# Antibody Fv designs against ribonuclease VapC

The target is ribonuclease VapC from Propionibacteriales: MRTQMTDRVLLDSNVLIAAIDSSRQGHLLARSLIESDPRALSVTGQNLREFLSALTRPTSANGYGAPGDRAVADWAEITSTMEFMDETPGSRQLLTSFVSDGKATGKQVHDANLVAVAVEHGATTLITANRCHFERFAEFIEVEELF

The starting Fv, numbered sequentially along each chain: VH: QVQLQQSGAELVKPGASVKLSCKASGYIFLAFDIYWVKQRPGQGLEWIGEINVLRGETNFNEKFKSKATLTVDKSSSTAYMQLSSLTSEDSAVYYCTRIFREAYWGQGTLVTVSA VL: DIQMTQSPASLSVSVGETVTITCRASENIDGKLAWYQQKQGKSPQLLVYAADKLADGVPSRFSGSGSGTQYSLKINSLQSEDFGSYYCQHYSPGSLTFGGGTKLEIK

Here is the predicted structure of the unmutated complex.
Amino acid sequence: MRTQMTDRVLLDSNVLIAAIDSSRQGHLLARSLIESDPRALSVTGQNLREFLSALTRPTSANGYGAPGDRAVADWAEITSTMEFMDETPGSRQLLTSFVSDGKATGKQVHDANLVAVAVEHGATTLITANRCHFERFAEFIEVEELF
Amino acid sequence: QVQLQQSGAELVKPGASVKLSCKASGYIFLAFDIYWVKQRPGQGLEWIGEINVLRGETNFNEKFKSKATLTVDKSSSTAYMQLSSLTSEDSAVYYCTRIFREAYWGQGTLVTVSA
Amino acid sequence: DIQMTQSPASLSVSVGETVTITCRASENIDGKLAWYQQKQGKSPQLLVYAADKLADGVPSRFSGSGSGTQYSLKINSLQSEDFGSYYCQHYSPGSLTFGGGTKLEIK
């Protein structure tokens, strides 16, 4: 569902992670985006799962080792002003069209799912710290790089 | 090869209705909205309305809200516009277009309303 | 509703000249503006989107600029194929508005 009055933006999970990790490239840009960008920022259930997975993964496995309650609290704080975009029958139909048309294979299907959910909800822009993962979807949504 | 192929010219009587078609090919139909535009002879472009292809939701220029009805058939990748209660003011070329970053336009359908 | 005031309505110029066409919005449209060229008997063709981004395949002699309520299309070193009508178009979710058009003719 598209709104007539506000640009909607979907954030890739790596933007959210950059916002909570002061050692990451783009940390200050991610914080500034979340705090000051005038557009309607949004996240999905996929972002939630990816964020929680990264935060709670042991540091020995390249994660943050956070307790579960802290990871959930961090999510709630960082997304407190954002919209939540659920998967819908429409977004699933669009995802399967991307796959049948050859736009995504393997792990790329997860990126395609973010795009499908964004498009279904009328988002005009996806912001990511890893533009190269989304260039194949640039004809469907504007792809903006965090830095 | 994005293409929007529109139906052929229509000659209709005042008070009748007409249904125009716009068949999309060369892109994922579900990923983009379809817009309809009117152009009378020697006049500028006038937006009629839009339809969200995926959900079927519509938005209209207020001027056309009671004049035009927009629908889609997802299985055939075809958008439709029905114009009702035709008058001479409805004589025009009607375009369908897909607008996102790039814009692709149909070739136009001439509707002539003649007694 | 947002209104787009386009000027001039017509312009008579020679090949090689530089042309500027302007479009004023009734309120801030935040760069959500496109420019189209329409040759007689043909569908409109996109030149510029997002106020200043050139569409694929459009010659670099075309450029768009502006912000807020004021926008311009500039054609440097006009070519014979550039004659026709030009339209600005504001877009937002669920809405489109065209300017009144500018007819560009050979002097």

All structures and effects on binding here are computed predictions, not measurements.

## Design 1

Heavy L30→Y + heavy R101→Y lowers predicted affinity, so the starting design remains the incumbent. In CDR-H1, L30 rests against target Q93, while R101 in CDR-H3 hydrogen-bonds to the backbone of target A138. The variant has no reliable pose. A ring may crowd heavy position 30, or heavy position 101 may need its positive charge, but the paired edits cannot be separated.

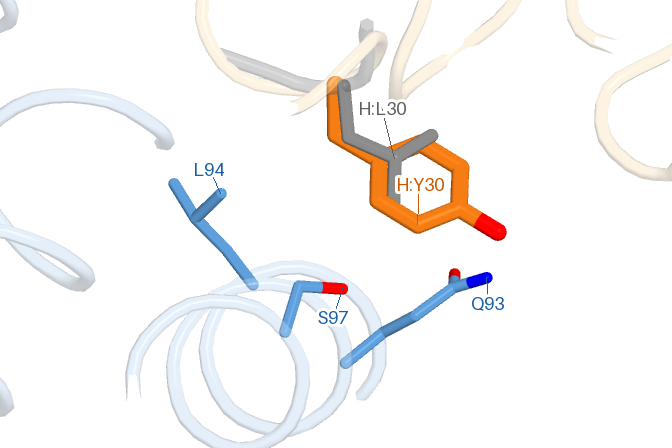
Heavy L30→Y overlaid on the earlier pose near target Q93, L94 and S97, with the old side chain gray, the new one orange and target residues blue. Throughout, dashed lines are the polar contacts of just the one model drawn; the description keeps to bonds found in a majority of the models.

## Design 2

Heavy D33→H, in CDR-H1, is predicted to bind better and becomes the incumbent. The aspartate forms a salt bridge with target R2, whereas the histidine makes no lasting target contact. The contacts do not explain the gain, though they show that the model can do without this bridge.

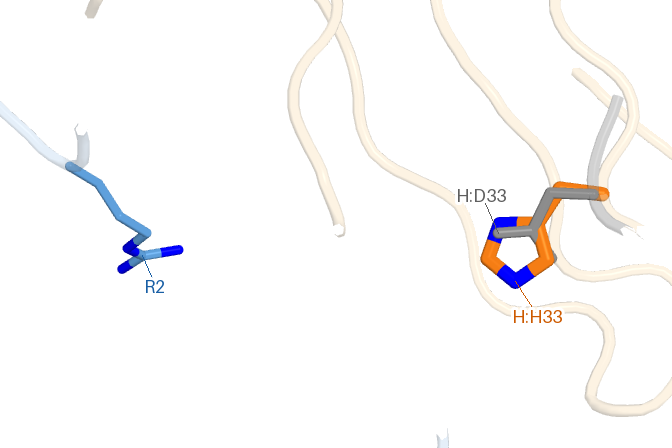
Heavy D33→H with target R2.

## Design 3

Heavy F100→I + heavy R101→D, both in CDR-H3, sharply decreases predicted affinity and is dropped. F100 lies against target E139, F140 and I141, and R101 bonds to the target A138 backbone. The model cannot place the variant with confidence. Isoleucine gives up a broad aromatic surface, and aspartate brings negative charge toward target E139 and E142, so either could be responsible.

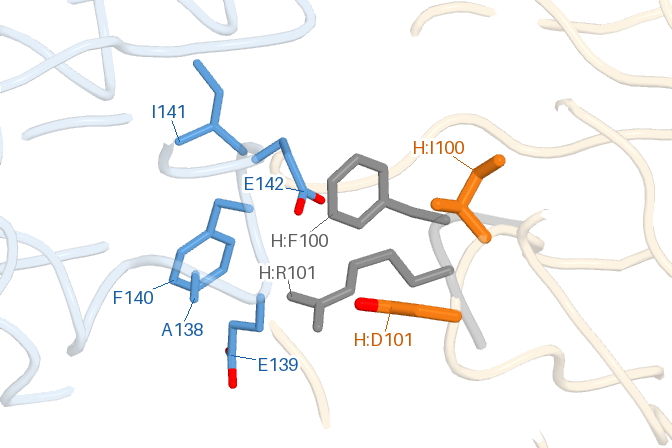
Heavy F100→I + heavy R101→D overlaid on the earlier pose beside target A138 through E142.

## Design 4

Light K53→R, in CDR-L2, leaves predicted affinity about the same, and the incumbent stays. The lysine has no stable contact, while the longer arginine reaches target E142 for a salt bridge. Exposed ion pairs often gain little over contact with water, which may be the case here.

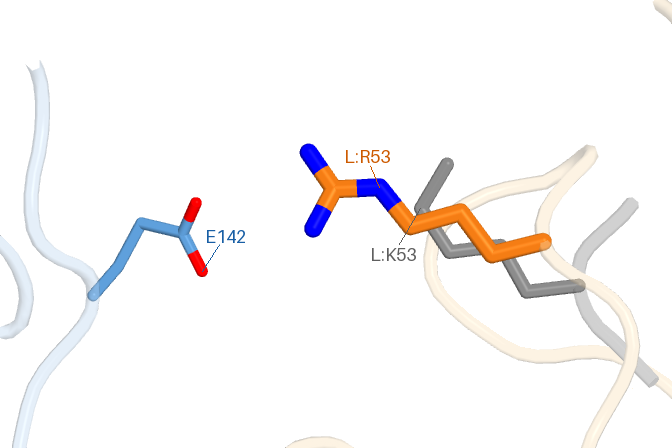
Light K53→R with target E142.

## Design 5

With heavy L30→I + heavy R101→K, predicted affinity is higher, and both edits enter the incumbent. I30 keeps the contact with target Q93 and adds neighboring L94, a good hydrophobic partner on the same helix. K101 preserves the hydrogen bond to the target A138 backbone and also lies along target E142, forming a salt bridge with it. Each edit keeps its side chain's character and gains a partner, so neither can take sole credit.

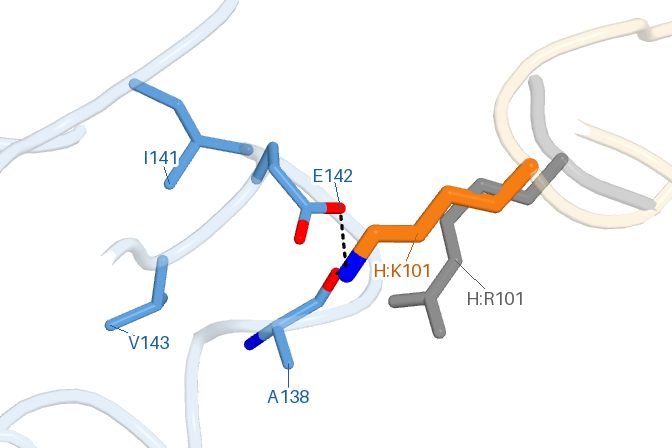
Heavy R101→K with target A138, I141, E142 and V143.

## Design 6

Light K53→R + light A55→G, both in CDR-L2, is predicted to be harmless but no help, and is not kept. The arginine again pairs with target E142. Light position 55 has no steady contact with or without its methyl group.

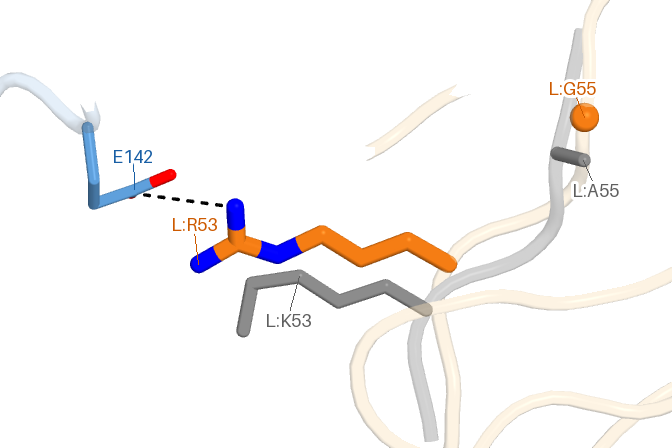
Light K53→R + light A55→G with target E142.

## Design 7

Heavy G56→E + light K53→R makes little difference to predicted affinity, so the incumbent holds. Heavy position 56, in CDR-H2, engages the target as neither glycine nor glutamate. Light R53 only grazes target E142 this time, suggesting that their pairing is loose.

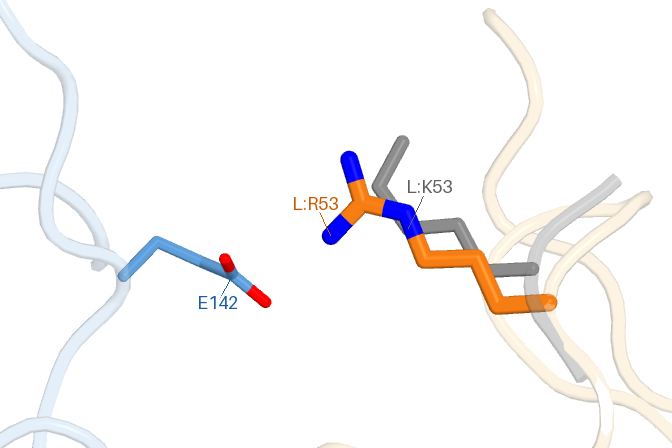
Light K53→R with target E142.

## Design 8

Heavy L54→F + heavy F100→Y is much less likely to bind, by the model, and is discarded. L54 in CDR-H2 sits against target G90 and E120, and F100 covers target E139 through I141. No dependable pose emerges for the variant. Both edits enlarge a side chain already touching the target, so the ring at 54 or the added hydroxyl at 100 may lack room.

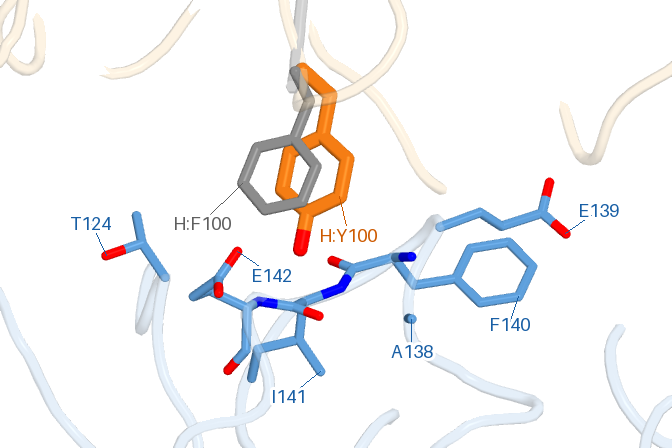
Heavy F100→Y overlaid on the earlier pose near target T124 and A138 through E142.

## Design 9

Heavy E102→Q + light Y91→K increases predicted affinity and becomes the incumbent. Neither position, in CDR-H3 and CDR-L3 respectively, holds a target contact before or after. Instead, the unedited heavy R98 gains a salt bridge with target E139. Removing an acid and adding a base makes the binder more positive, which plausibly suits this acidic patch and may free R98 to pair with it. Which edit matters is unresolved.

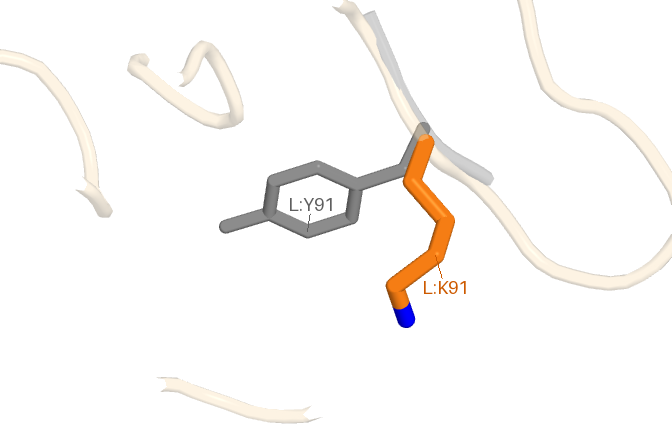
Light Y91→K, with no target residue close enough to draw.

## Design 10

Heavy A31→V + heavy F32→Y, in CDR-H1, is predicted to bind far worse and is not adopted. A31 touches target F140, and F32 leans on target E139 and F140. The variant's placement is uncertain. The surface around target F140 may be too snug for a branched valine or an extra hydroxyl, although neither is tested alone.

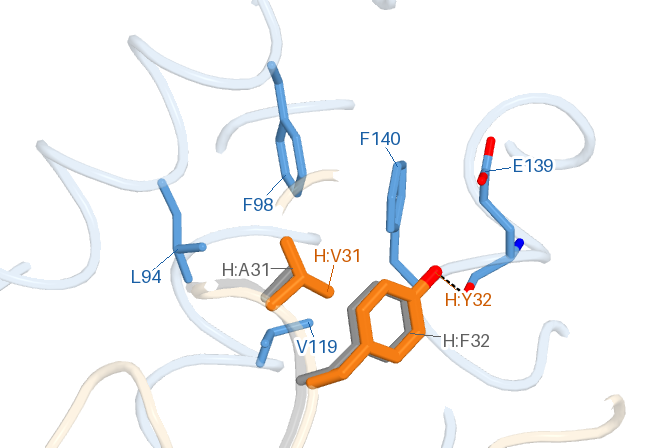
Heavy A31→V + heavy F32→Y with target L94, F98, V119, E139 and F140.

## Design 11

Light K53→R, now on the updated incumbent, leaves predicted affinity essentially unchanged and is set aside. Here the arginine, like the lysine, finds no regular partner. Its bridge to target E142 comes and goes without shifting the outcome.

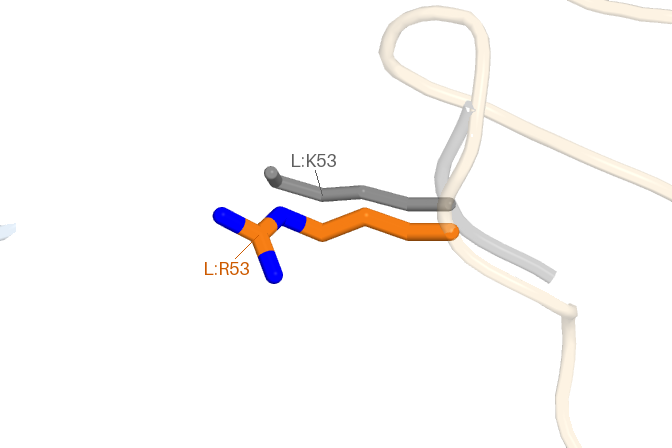
Light K53→R, with no target residue within drawing range.

## Design 12

Light D30→N + light K53→R is predicted to be neutral, and the incumbent stands. In the starting design, light D30 in CDR-L1 sits near the like-charged target D7. In the incumbent it has no persistent contact, nor does the asparagine, so there may be little repulsion left to relieve. Light R53 bridges to target E142 again.

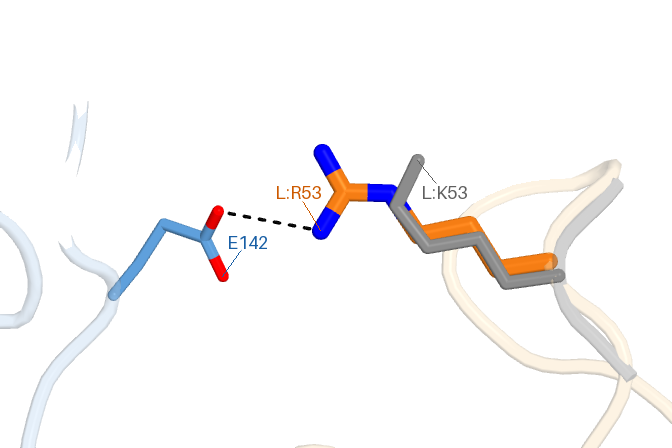
Light D30→N + light K53→R, shown at light position 53 with target E142.

## Design 13

For light G31→N + light K53→R, predicted affinity stays level, and neither edit carries forward. The asparagine adds a polar side chain to CDR-L1 but, like the glycine, makes no sustained target contact. The arginine's salt bridge with target E142 still brings no evident benefit.

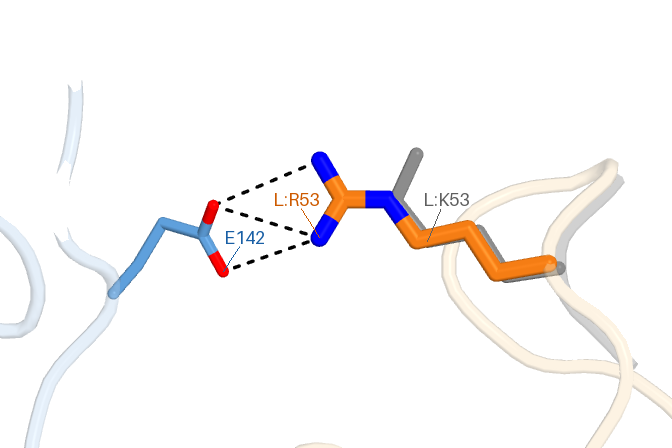
Light K53→R with target E142.

## Design 14

Heavy Y27→I + heavy L54→Y makes predicted affinity much lower, leaving the incumbent in place. Y27 in CDR-H1 just brushes target E139, while L54 nestles against target G90, L94 and E120. The variant has no trustworthy pose. As in design 8, a ring at heavy position 54 accompanies a large loss, suggesting that leucine fits this helical surface better. However, the loss of Y27 could also disturb its loop.

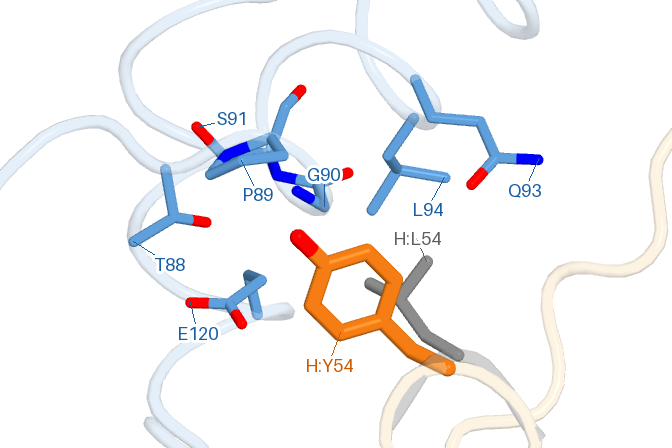
Heavy L54→Y overlaid on the earlier pose near target G90, Q93, L94 and E120.

## Design 15

Heavy N59→W + heavy K101→N is predicted to be very harmful and is rejected. N59 in CDR-H2 has no stable target contact, whereas K101 engages both the target A138 backbone and target E142. The model finds no convincing arrangement for the variant. A short, neutral asparagine cannot replace that salt bridge, making it the likelier cause, but the bulky tryptophan may contribute.

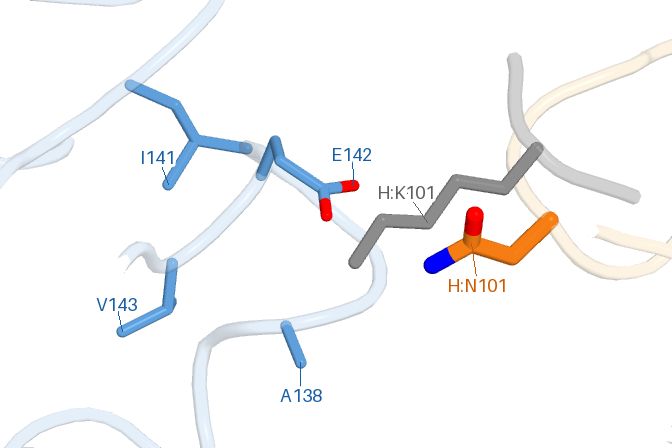
Heavy K101→N with target A138, I141, E142 and V143.

## Design 16

Light D52→S, in CDR-L2, is predicted to bind about as well as the incumbent and is not retained. Neither side chain holds a target contact. Removing negative charge is evidently not enough in itself, so any benefit probably depends on where the charge sits.

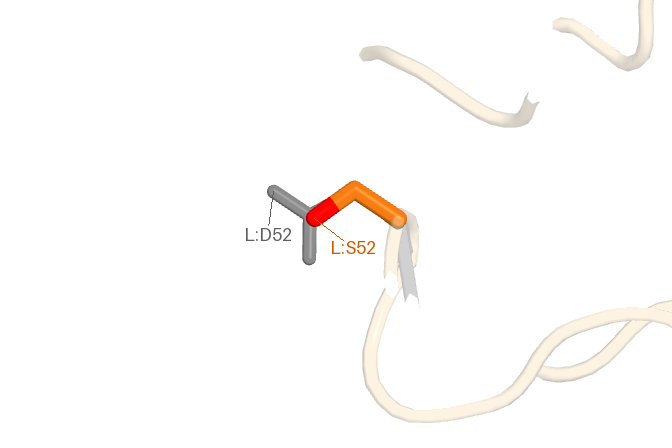
Light D52→S, with no target residue near enough to show.

## Design 17

Heavy G56→E alone has no clear effect on predicted affinity, and the incumbent is unchanged. As in design 7, neither glycine nor glutamate engages the target, so this CDR-H2 position appears to tolerate an added acid.

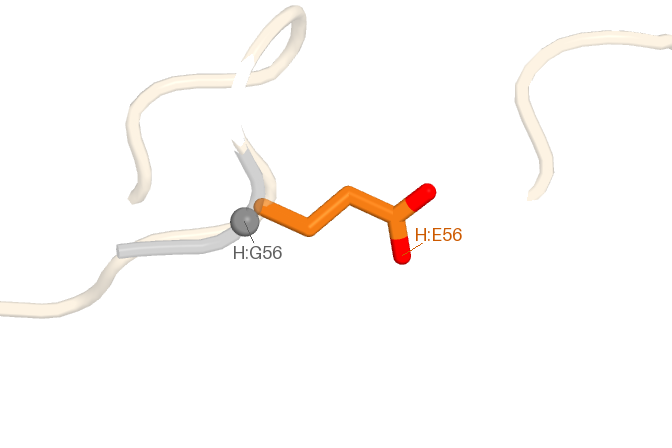
Heavy G56→E, with no target residue close enough to draw.

## The resulting design

Design 9 is the best overall, carrying heavy L30→I + heavy D33→H + heavy R101→K + heavy E102→Q + light Y91→K. It is predicted to bind far better than the starting design, with moderate confidence in the modelled interface.

Its sequence: VH: QVQLQQSGAELVKPGASVKLSCKASGYIFIAFHIYWVKQRPGQGLEWIGEINVLRGETNFNEKFKSKATLTVDKSSSTAYMQLSSLTSEDSAVYYCTRIFKQAYWGQGTLVTVSA VL: DIQMTQSPASLSVSVGETVTITCRASENIDGKLAWYQQKQGKSPQLLVYAADKLADGVPSRFSGSGSGTQYSLKINSLQSEDFGSYYCQHKSPGSLTFGGGTKLEIK

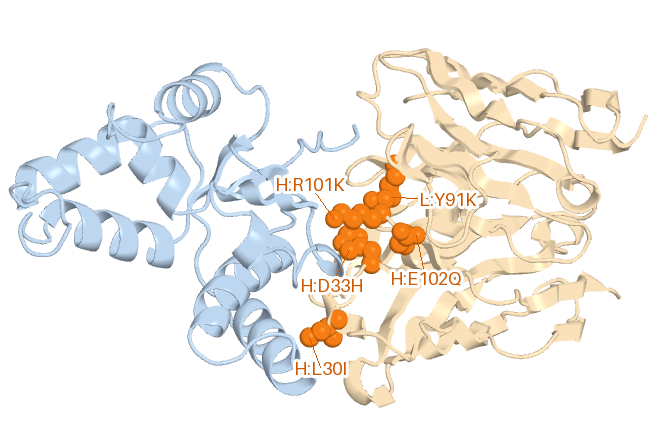
The whole final complex, with the target pale blue, the binder pale orange and side chains that differ from the start as orange spheres.

## What this target wants

The predictions favor closely fitted hydrophobic side chains on the heavy chain. Heavy I28 lies against target S97, F98, D101 and F140, and the small heavy A31 and aromatic heavy F32 and F100 also gather on target F140. Aliphatic heavy I30 and L54 share target L94.

Around these, the model favors positive charges facing the target's acids: heavy R55 with target E120, heavy R98 with target E139, and heavy K101 with target E142 and the A138 backbone. The light chain plays a smaller part, its K32 pairing with target D7 and its P93 touching target M5.

The predictions argue against rings at heavy 30 and 54, extra bulk at heavy 31 and 32, replacing heavy F100, and losing the positive charge at heavy 101. Each warning rests on paired edits, so individual blame is inferred. A salt bridge alone is a poor guide: predicted affinity rises when heavy D33 gives one up and stays level when light R53 adds one.